Client: The target is precorrin-2 dehydrogenase from the Terrabacteria group, possibly one domain of it: MTQNTPHFPLFVDLTGKRCVVVGGGPVAARRADVLARFGAAVTVVSPVWSGSAGNIQWLRRPYAPGDLDGAYLAIAATDRRDVNHRVGCDARALGIPVAVADRREECTFFFPAVCEGGGAVAGVISQEGTDHQRAAEAAKAIRTALEGLD

The starting binder is a nanobody: EVQLVESGGGLVQPGGSLRLSCAASGFKISYREMSWVRQAPGKGLEWIGRINQRGFLVYNPSLKSLVTISRDNSKNTLYLQMNSLRAEDTATYYCARVRPYNPAEPYDELANMLYWGQGTTVTVSS

A model of the two together, with the target as the first chain:
């Protein structure tokens, strides 16, 4: 049964929460950095890592069973379909929220574009995940508006 | 208008410690990401570290053991604590307000500074 499922925006406290990011490319790096900027205890699982410094633990190896144990949420952002699919399956089996970067139907939540400024935080997603350009344009406009607040 | 005024520089002996201050006006320091940068005589800029709106810190790995960044929101002031100073730490030290993070752009620690202070000079000499 296919339904139009609305995605309700929530702000959660990630401070000290274990968040696992599987992948080491640009998408993984951006998402790991955003999570760390909000205080998460981020673990990155990847043979290579090109992301920024900060409070991020890097496990220099491929994803393995058990890597999601104790995670508050998981991100699958590798260049391998089979790895992203496995992370998604593992997370759902454990009841852990997961965002799978290359397959929206495998997500249990959508990772938003996060915008900060003027003492405010906003998050934006495309309405159904089908207009990434619109989401990027919206985030840009929101960042500009927030920067204009005193 | 946005203003950043660094202070606390001066002459210090090798092995000594110094705390620099950056007094901000025209905005709340707790609402913005802030950074410290230094420039040794005749050298390029060197990023030291940053503190985000929530107080989370990132340091240049080569300087991490030498410096501590903090802030006092009630005084709207950013601090840089430096310990075990060496002659090569002689530089002009700047605080700066960082452009809002945009993950769609390549990140460059030095390219994203919107406002700079005038700087305060630290000389490490025996």
């Amino acid at each position: 049964m296919t339904q139009n499922t609305p995605h309700f925006p929530l702000f959660v406290d990630l401070t000290g929460k274990r968040c696992v990011v599987v992948g080491g490319g640009p998408v993984a790096a951006r998402r790991a950095d955003v999570l760390a900027r909000f205080g998460a205890a981020v673990t990155v699982v990847s043979p290579v890592w090109s992301g920024s410094a900060g409070n991020i633990q890097w496990l220099r190896r491929p994803y393995a069973p058990g890597d999601l144990d104790g995670a508050y949420l998981a991100i699958a952002a590798t260049d391998r379909r089979d790895v992203n699919h496995r992370v998604g399956c593992d997370a759902r089996a454990l009841g852990i929220p997961v965002a799978v970067a290359d397959r929206r139907e495998e997500c249990t939540f959508f990772f938003p574009a996060v915008c900060e400024g003027g003492g405010a935080v906003a998050g934006v997603i495309s309405q159904e995940g089908t207009d990434h350009q619109r989401a990027a344009e919206a985030a840009k406009a929101i960042r500009t508006a927030l920067e204009g607040l005193d | 208008e946005v203003q950043l005024v660094e202070s606390g520089g001066g002459l210090v002996q090798p092995g000594g410690s110094l705390r620099l201050s950056c007094a901000a006006s025209g905005f709340k320091i707790s609402y913005r990401e802030m950074s410290w940068v230094r420039q040794a005589p005749g050298k390029g800029l060197e990023w030291i570290g940053r503190i985000n709106q929530r107080g989370f810190l990132v340091y240049n790995p080569s300087l991490k053991s030498l410096v501590t960044i903090s802030r006092d929101n009630s005084k709207n002031t950013l601090y840089l604590q430096m310990n075990s100073l060496r002659a090569e730490d002689t530089a002009t030290y700047y605080c700066a307000r960082v452009r809002p993070y945009n993950p769609a752009e390549p990140y460059d620690e030095l390219a994203n500074m919107l406002y700079w202070g005038q700087g305060t000079t630290v000389t490490v000499s025996s």

Where do they meet?

Consultant: The structures are computed rather than measured, as is every verdict on binding. Numbering is sequential along each chain. The nanobody's CDR2 loop gathers around target Arg37, on a helix, while CDR1 and CDR3 reach both that residue and target Glu147, on another helix.

Client: What does the first step, P103S in CDR3, do?

Consultant: Predicted affinity rises sharply, making this the best design so far. Pro103 rests against target Arg30. With Ser103 the pose shifts, and the residue hydrogen-bonds to the backbone of target Val114 through both its backbone and its side chain. Proline lacks a backbone NH, so replacing it plausibly lets the loop pair with this target strand.

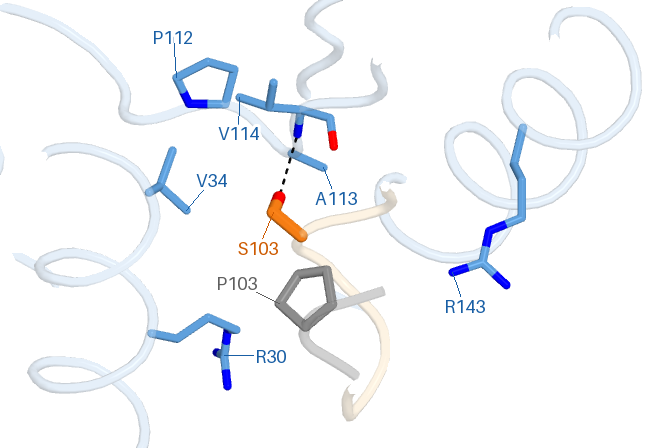
P103S near target Arg30 and Val114, with the old side chain gray, the new one orange and target residues blue. Throughout, dashed lines are the polar contacts of just the one model drawn; the description keeps to bonds found in a majority of the models.

Client: And P100A on top of that?

Consultant: Predicted affinity is higher, and the mutation is kept. Like the proline, Ala100 in CDR3 sits against target Arg143, Leu146 and Glu147, but its backbone hydrogen bond moves from Arg143 to Glu147. A small, less constrained residue may settle more easily against this helix.

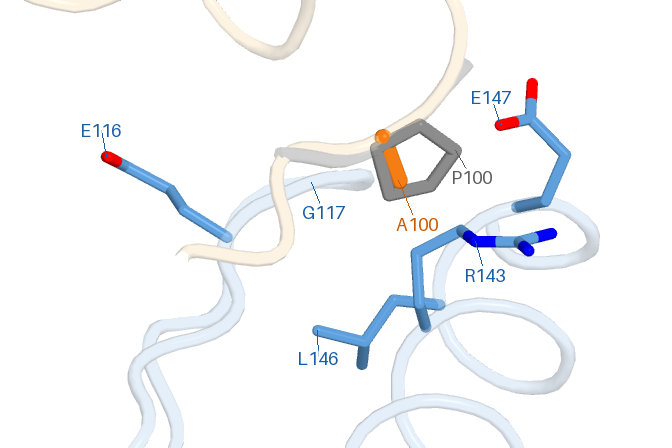
P100A beside target Arg143, Leu146 and Glu147.

Client: How does F56H+S103L fare?

Consultant: Predicted affinity falls steeply, so neither is kept. In CDR2, Phe56 lies against target Arg37 and Gly39, whereas His56 only grazes target Ala36. Leu103 keeps the backbone pairing with target Val114 but has no hydroxyl for the side-chain bond. Either loss could contribute.

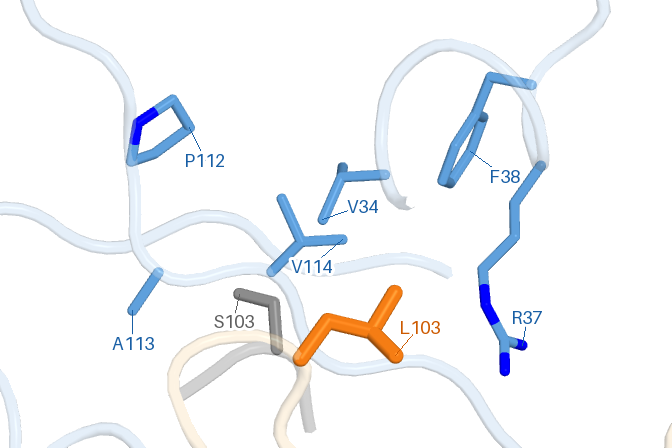
S103L among target Val34, Arg37 and Val114.

Client: What about F56I+M113L?

Consultant: Predicted affinity rises, and both join the best design so far. Ile56 still leans on target Arg37, and binder Asn52 and Arg54 regain hydrogen bonds to that residue's backbone. Binder position 113, in CDR3, has no lasting target contact as methionine or leucine. A better CDR2 fit is plausible, but the mutations' effects cannot be separated.

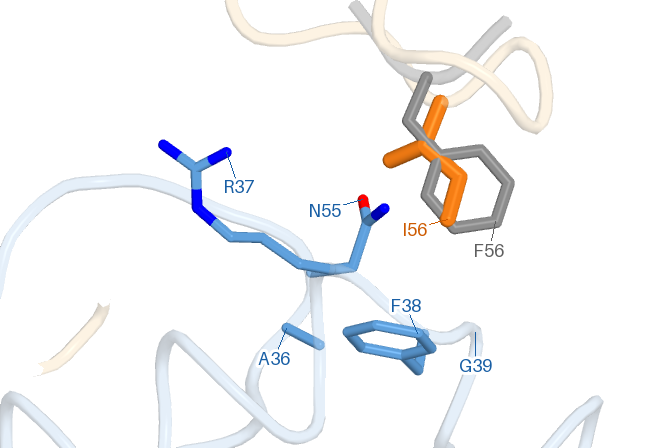
F56I near target Arg37, Phe38 and Gly39.

Client: What happens with A104N?

Consultant: Predicted affinity is about the same, so alanine stays. Ala104 in CDR3 rests on target Ala136, while asparagine only brushes that residue and others nearby. Its amide apparently finds no useful partner.

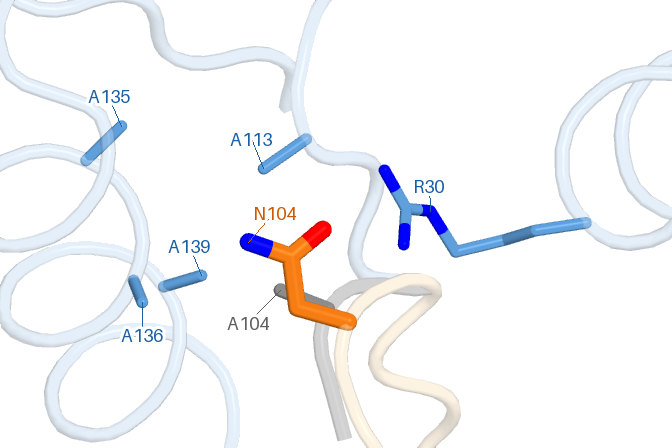
A104N near target Ala113, Ala135 and Ala136.

Client: And R50Y+R54Y, both in CDR2?

Consultant: Predicted affinity is lower, and both arginines remain. Tyr50 replaces a positive charge close to target Arg37 with a packing contact, which looks helpful. Tyr54, however, gives up a salt bridge to target Glu116 and a hydrogen bond to the backbone of target Arg37. Those losses may outweigh any relief from repulsion.

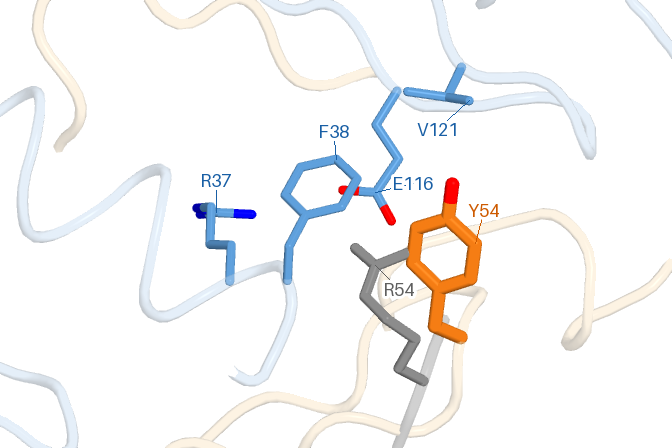
R54Y beside target Arg37, Phe38 and Glu116.

Client: What does A100N do?

Consultant: Predicted affinity falls, so Ala100 stays. Asparagine keeps alanine's contacts and adds hydrogen bonds to target Leu146 and Glu147. Meanwhile, binder Arg32 loses its bond to that leucine's backbone and its packing against that glutamate. The larger side chain seems to compete with a neighbour for the same partners.

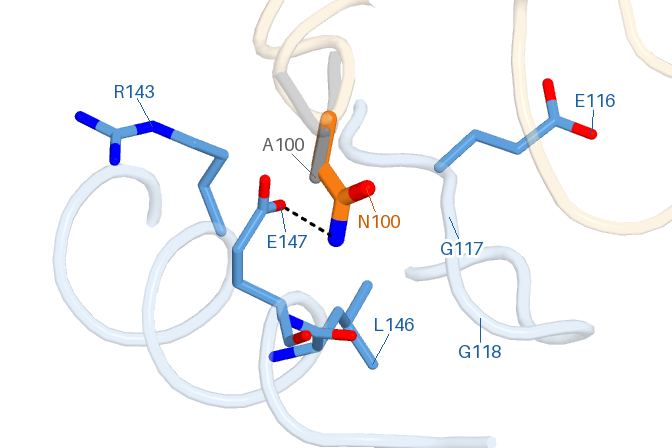
A100N among target Gly117, Leu146 and Glu147.

Client: How about Q53R in CDR2?

Consultant: This step lowers predicted affinity and is set aside. Gln53 lies against target Glu116, and arginine adds a salt bridge there, but binder Arg54 loses its hydrogen bond to the backbone of target Arg37. Since Arg54 already pairs with that glutamate, a second positive charge may disturb it.

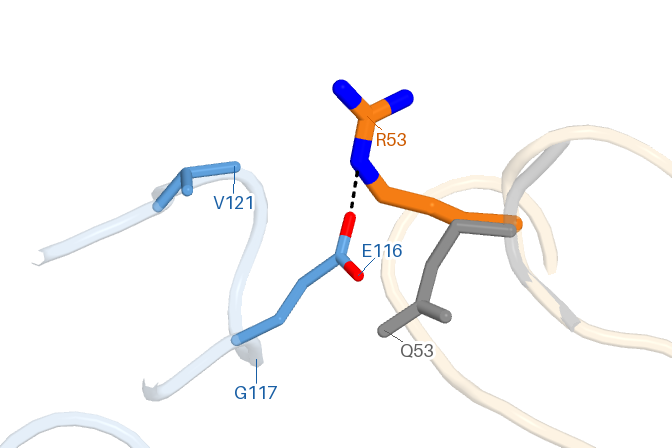
Q53R beside target Glu116 and Gly117.

Client: And E33T in CDR1?

Consultant: Predicted affinity is lower, so glutamate is retained. Binder Glu33 forms a salt bridge with target Arg37, while the shorter, neutral threonine makes no lasting contact. Binder Ile56 also loses touch with that arginine, suggesting that the charge pair helps organize this patch.

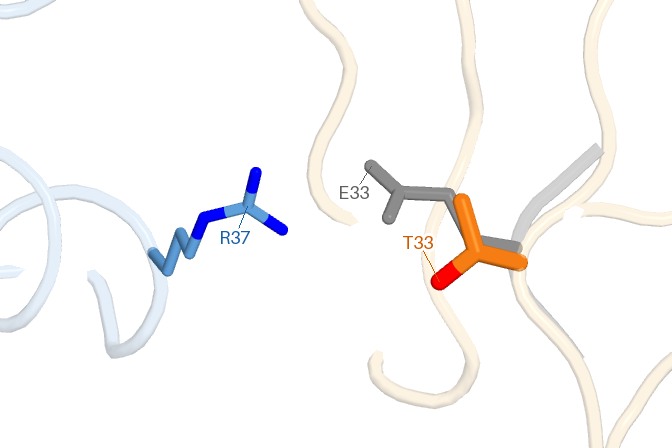
E33T with target Arg37.

Client: What comes of S103Y?

Consultant: Predicted affinity falls, and serine stays. Tyr103 reaches target Val34 and preserves the backbone pairing with target Val114, but serine's side-chain bond is gone. Tyrosine's hydroxyl probably sits too far out to replace it.

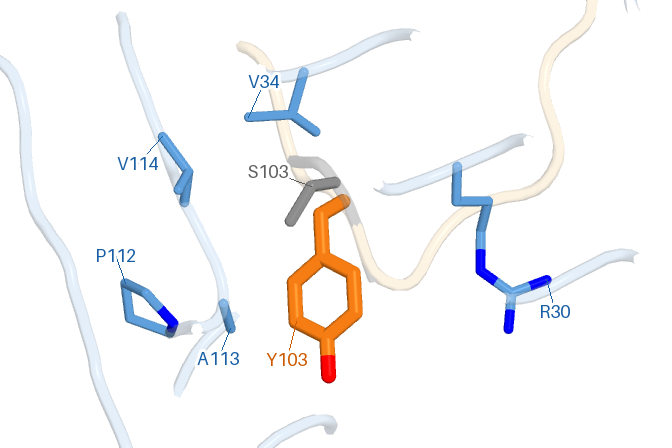
S103Y near target Val34 and Val114.

Client: What about R54Y+A100T?

Consultant: The pair has lower predicted affinity and is dropped. Tyr54 trades the salt bridge to target Glu116 for a hydrogen bond and loses contact with target Arg37 and Phe38. Thr100 keeps alanine's contacts and adds hydrogen bonds to target Glu147. Losing Arg54 is a plausible cause, though no step tests that alone.

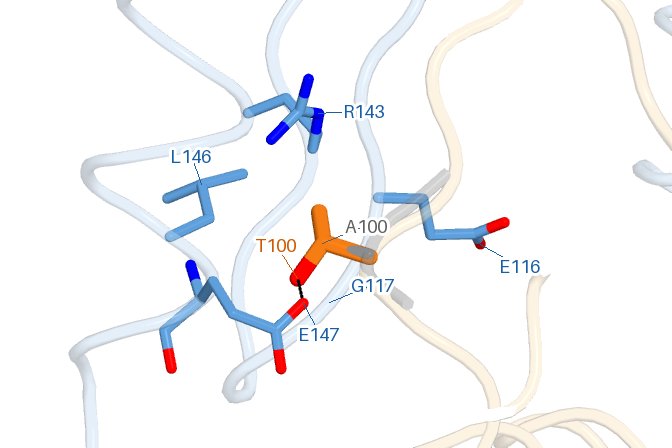
A100T beside target Arg143, Leu146 and Glu147.

Client: And R32L in CDR1?

Consultant: Predicted affinity falls, so arginine remains. Binder Arg32 forms a salt bridge with target Glu147 and hydrogen-bonds to the target backbone at Leu146, Glu147 and Leu149. Leucine's side chain can do neither and merely skims target Asp150. Binder Arg97 also loses its bridge to Glu147. Exposed carbonyls at this helix end likely suit a positive hydrogen-bond donor.

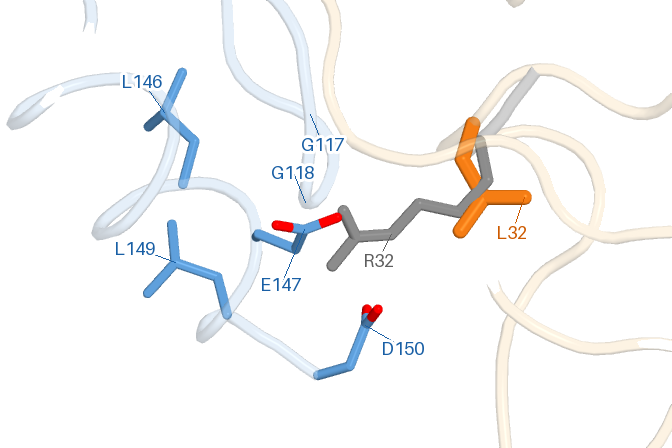
R32L near target Leu146, Glu147, Leu149 and Asp150.

Client: How does S103F compare with the best design so far?

Consultant: Its predicted affinity is lower, and it is not kept. Phe103 adds packing against target Val34 and Arg37 but lacks serine's side-chain bond to target Val114. Binder Ala104 also leaves target Ala136, and binder Glu105 loses its salt bridge to target Arg143, so the ring may displace the loop.

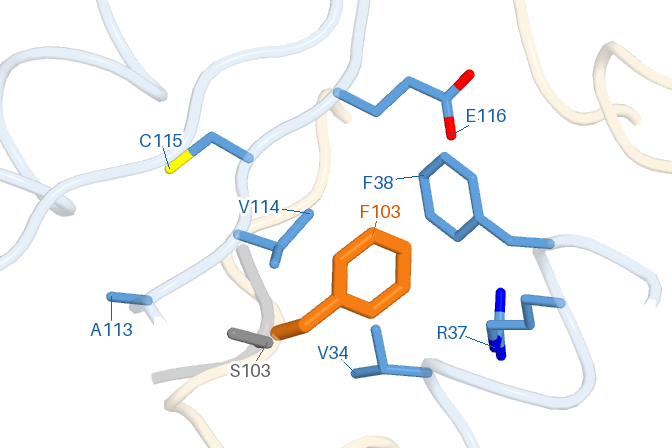
S103F among target Val34, Arg37 and Val114.

Client: What does L114A in CDR3 do?

Consultant: Predicted affinity is essentially unchanged, and leucine stays. Binder Leu114 rests against target Glu147, which alanine hardly reaches. That contact appears to contribute little.

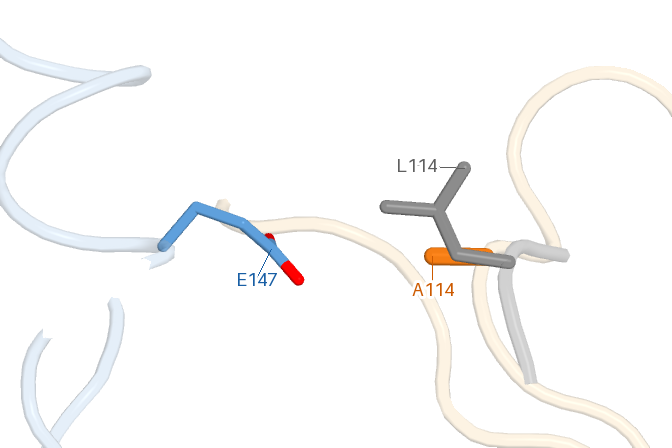
L114A with target Glu147.

Client: And F27R+S103M?

Consultant: Predicted affinity falls, so neither is carried forward. In CDR1, Phe27 only grazes target Asp150, while Arg27 hydrogen-bonds to its backbone. Met103 spreads across target residues including Arg30, Val34 and Phe111, but lacks serine's side-chain bond. Binder Tyr31 and Arg32 lose hydrogen bonds to target Gly118 and Leu146, respectively. These losses may outweigh the gains, though neither mutation can be blamed alone.

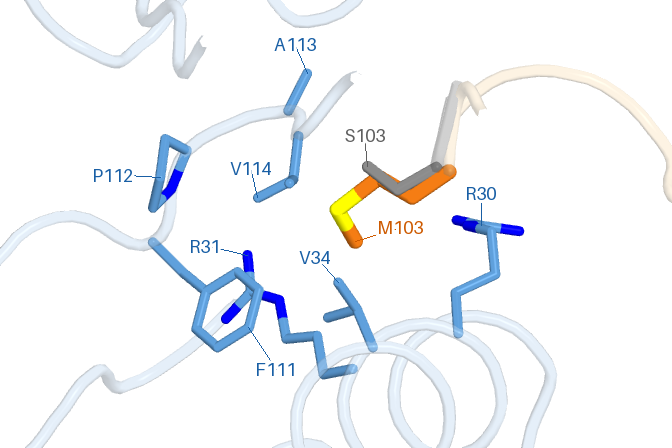
S103M among target Arg30, Val34, Phe111 and Val114.

Client: Which design is best overall?

Consultant: The one carrying F56I+P100A+S103 in place of proline+M113L, that is, F56I+P100A+P103S+M113L. Its predicted affinity is far higher than the start's, and its interface is modelled with confidence.

Its sequence is: EVQLVESGGGLVQPGGSLRLSCAASGFKISYREMSWVRQAPGKGLEWIGRINQRGILVYNPSLKSLVTISRDNSKNTLYLQMNSLRAEDTATYYCARVRAYNSAEPYDELANLLYWGQGTTVTVSS

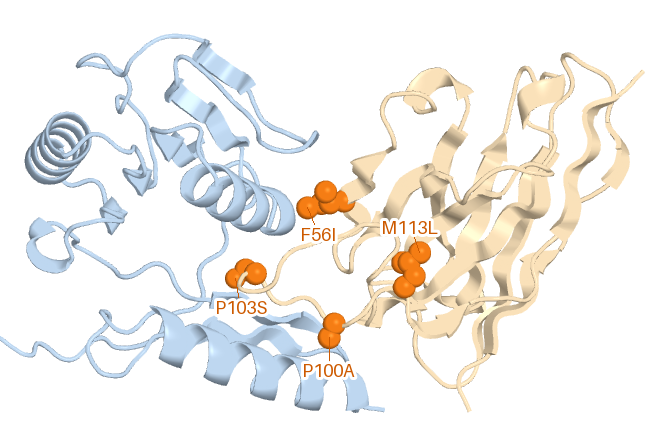
The whole final complex, with the target pale blue, the binder pale orange and side chains that differ from the start as orange spheres.

Client: So what does this target want from a binder?

Consultant: The predictions favor a CDR3 that pairs backbone to backbone with the target strand, through binder Tyr101 to target Glu116 and binder Ser103 to target Val114. Position 103 does best with small, hydrogen-bonding serine, and position 100 with compact alanine against the helix.

They also favor matched charges: binder Arg32 and Arg97 at target Glu147, binder Glu33 at target Arg37, and probably binder Arg54 at target Glu116. Hydrophobic isoleucine fits at binder position 56, while positions 104 and 114 tolerate the changes tried.

They disfavor proline at 100 or 103, bulky residues at 103, and removing those salt bridges. Extra polar contacts, as with binder Asn100 or Arg53, also appear worth avoiding when they cost a neighbour its own.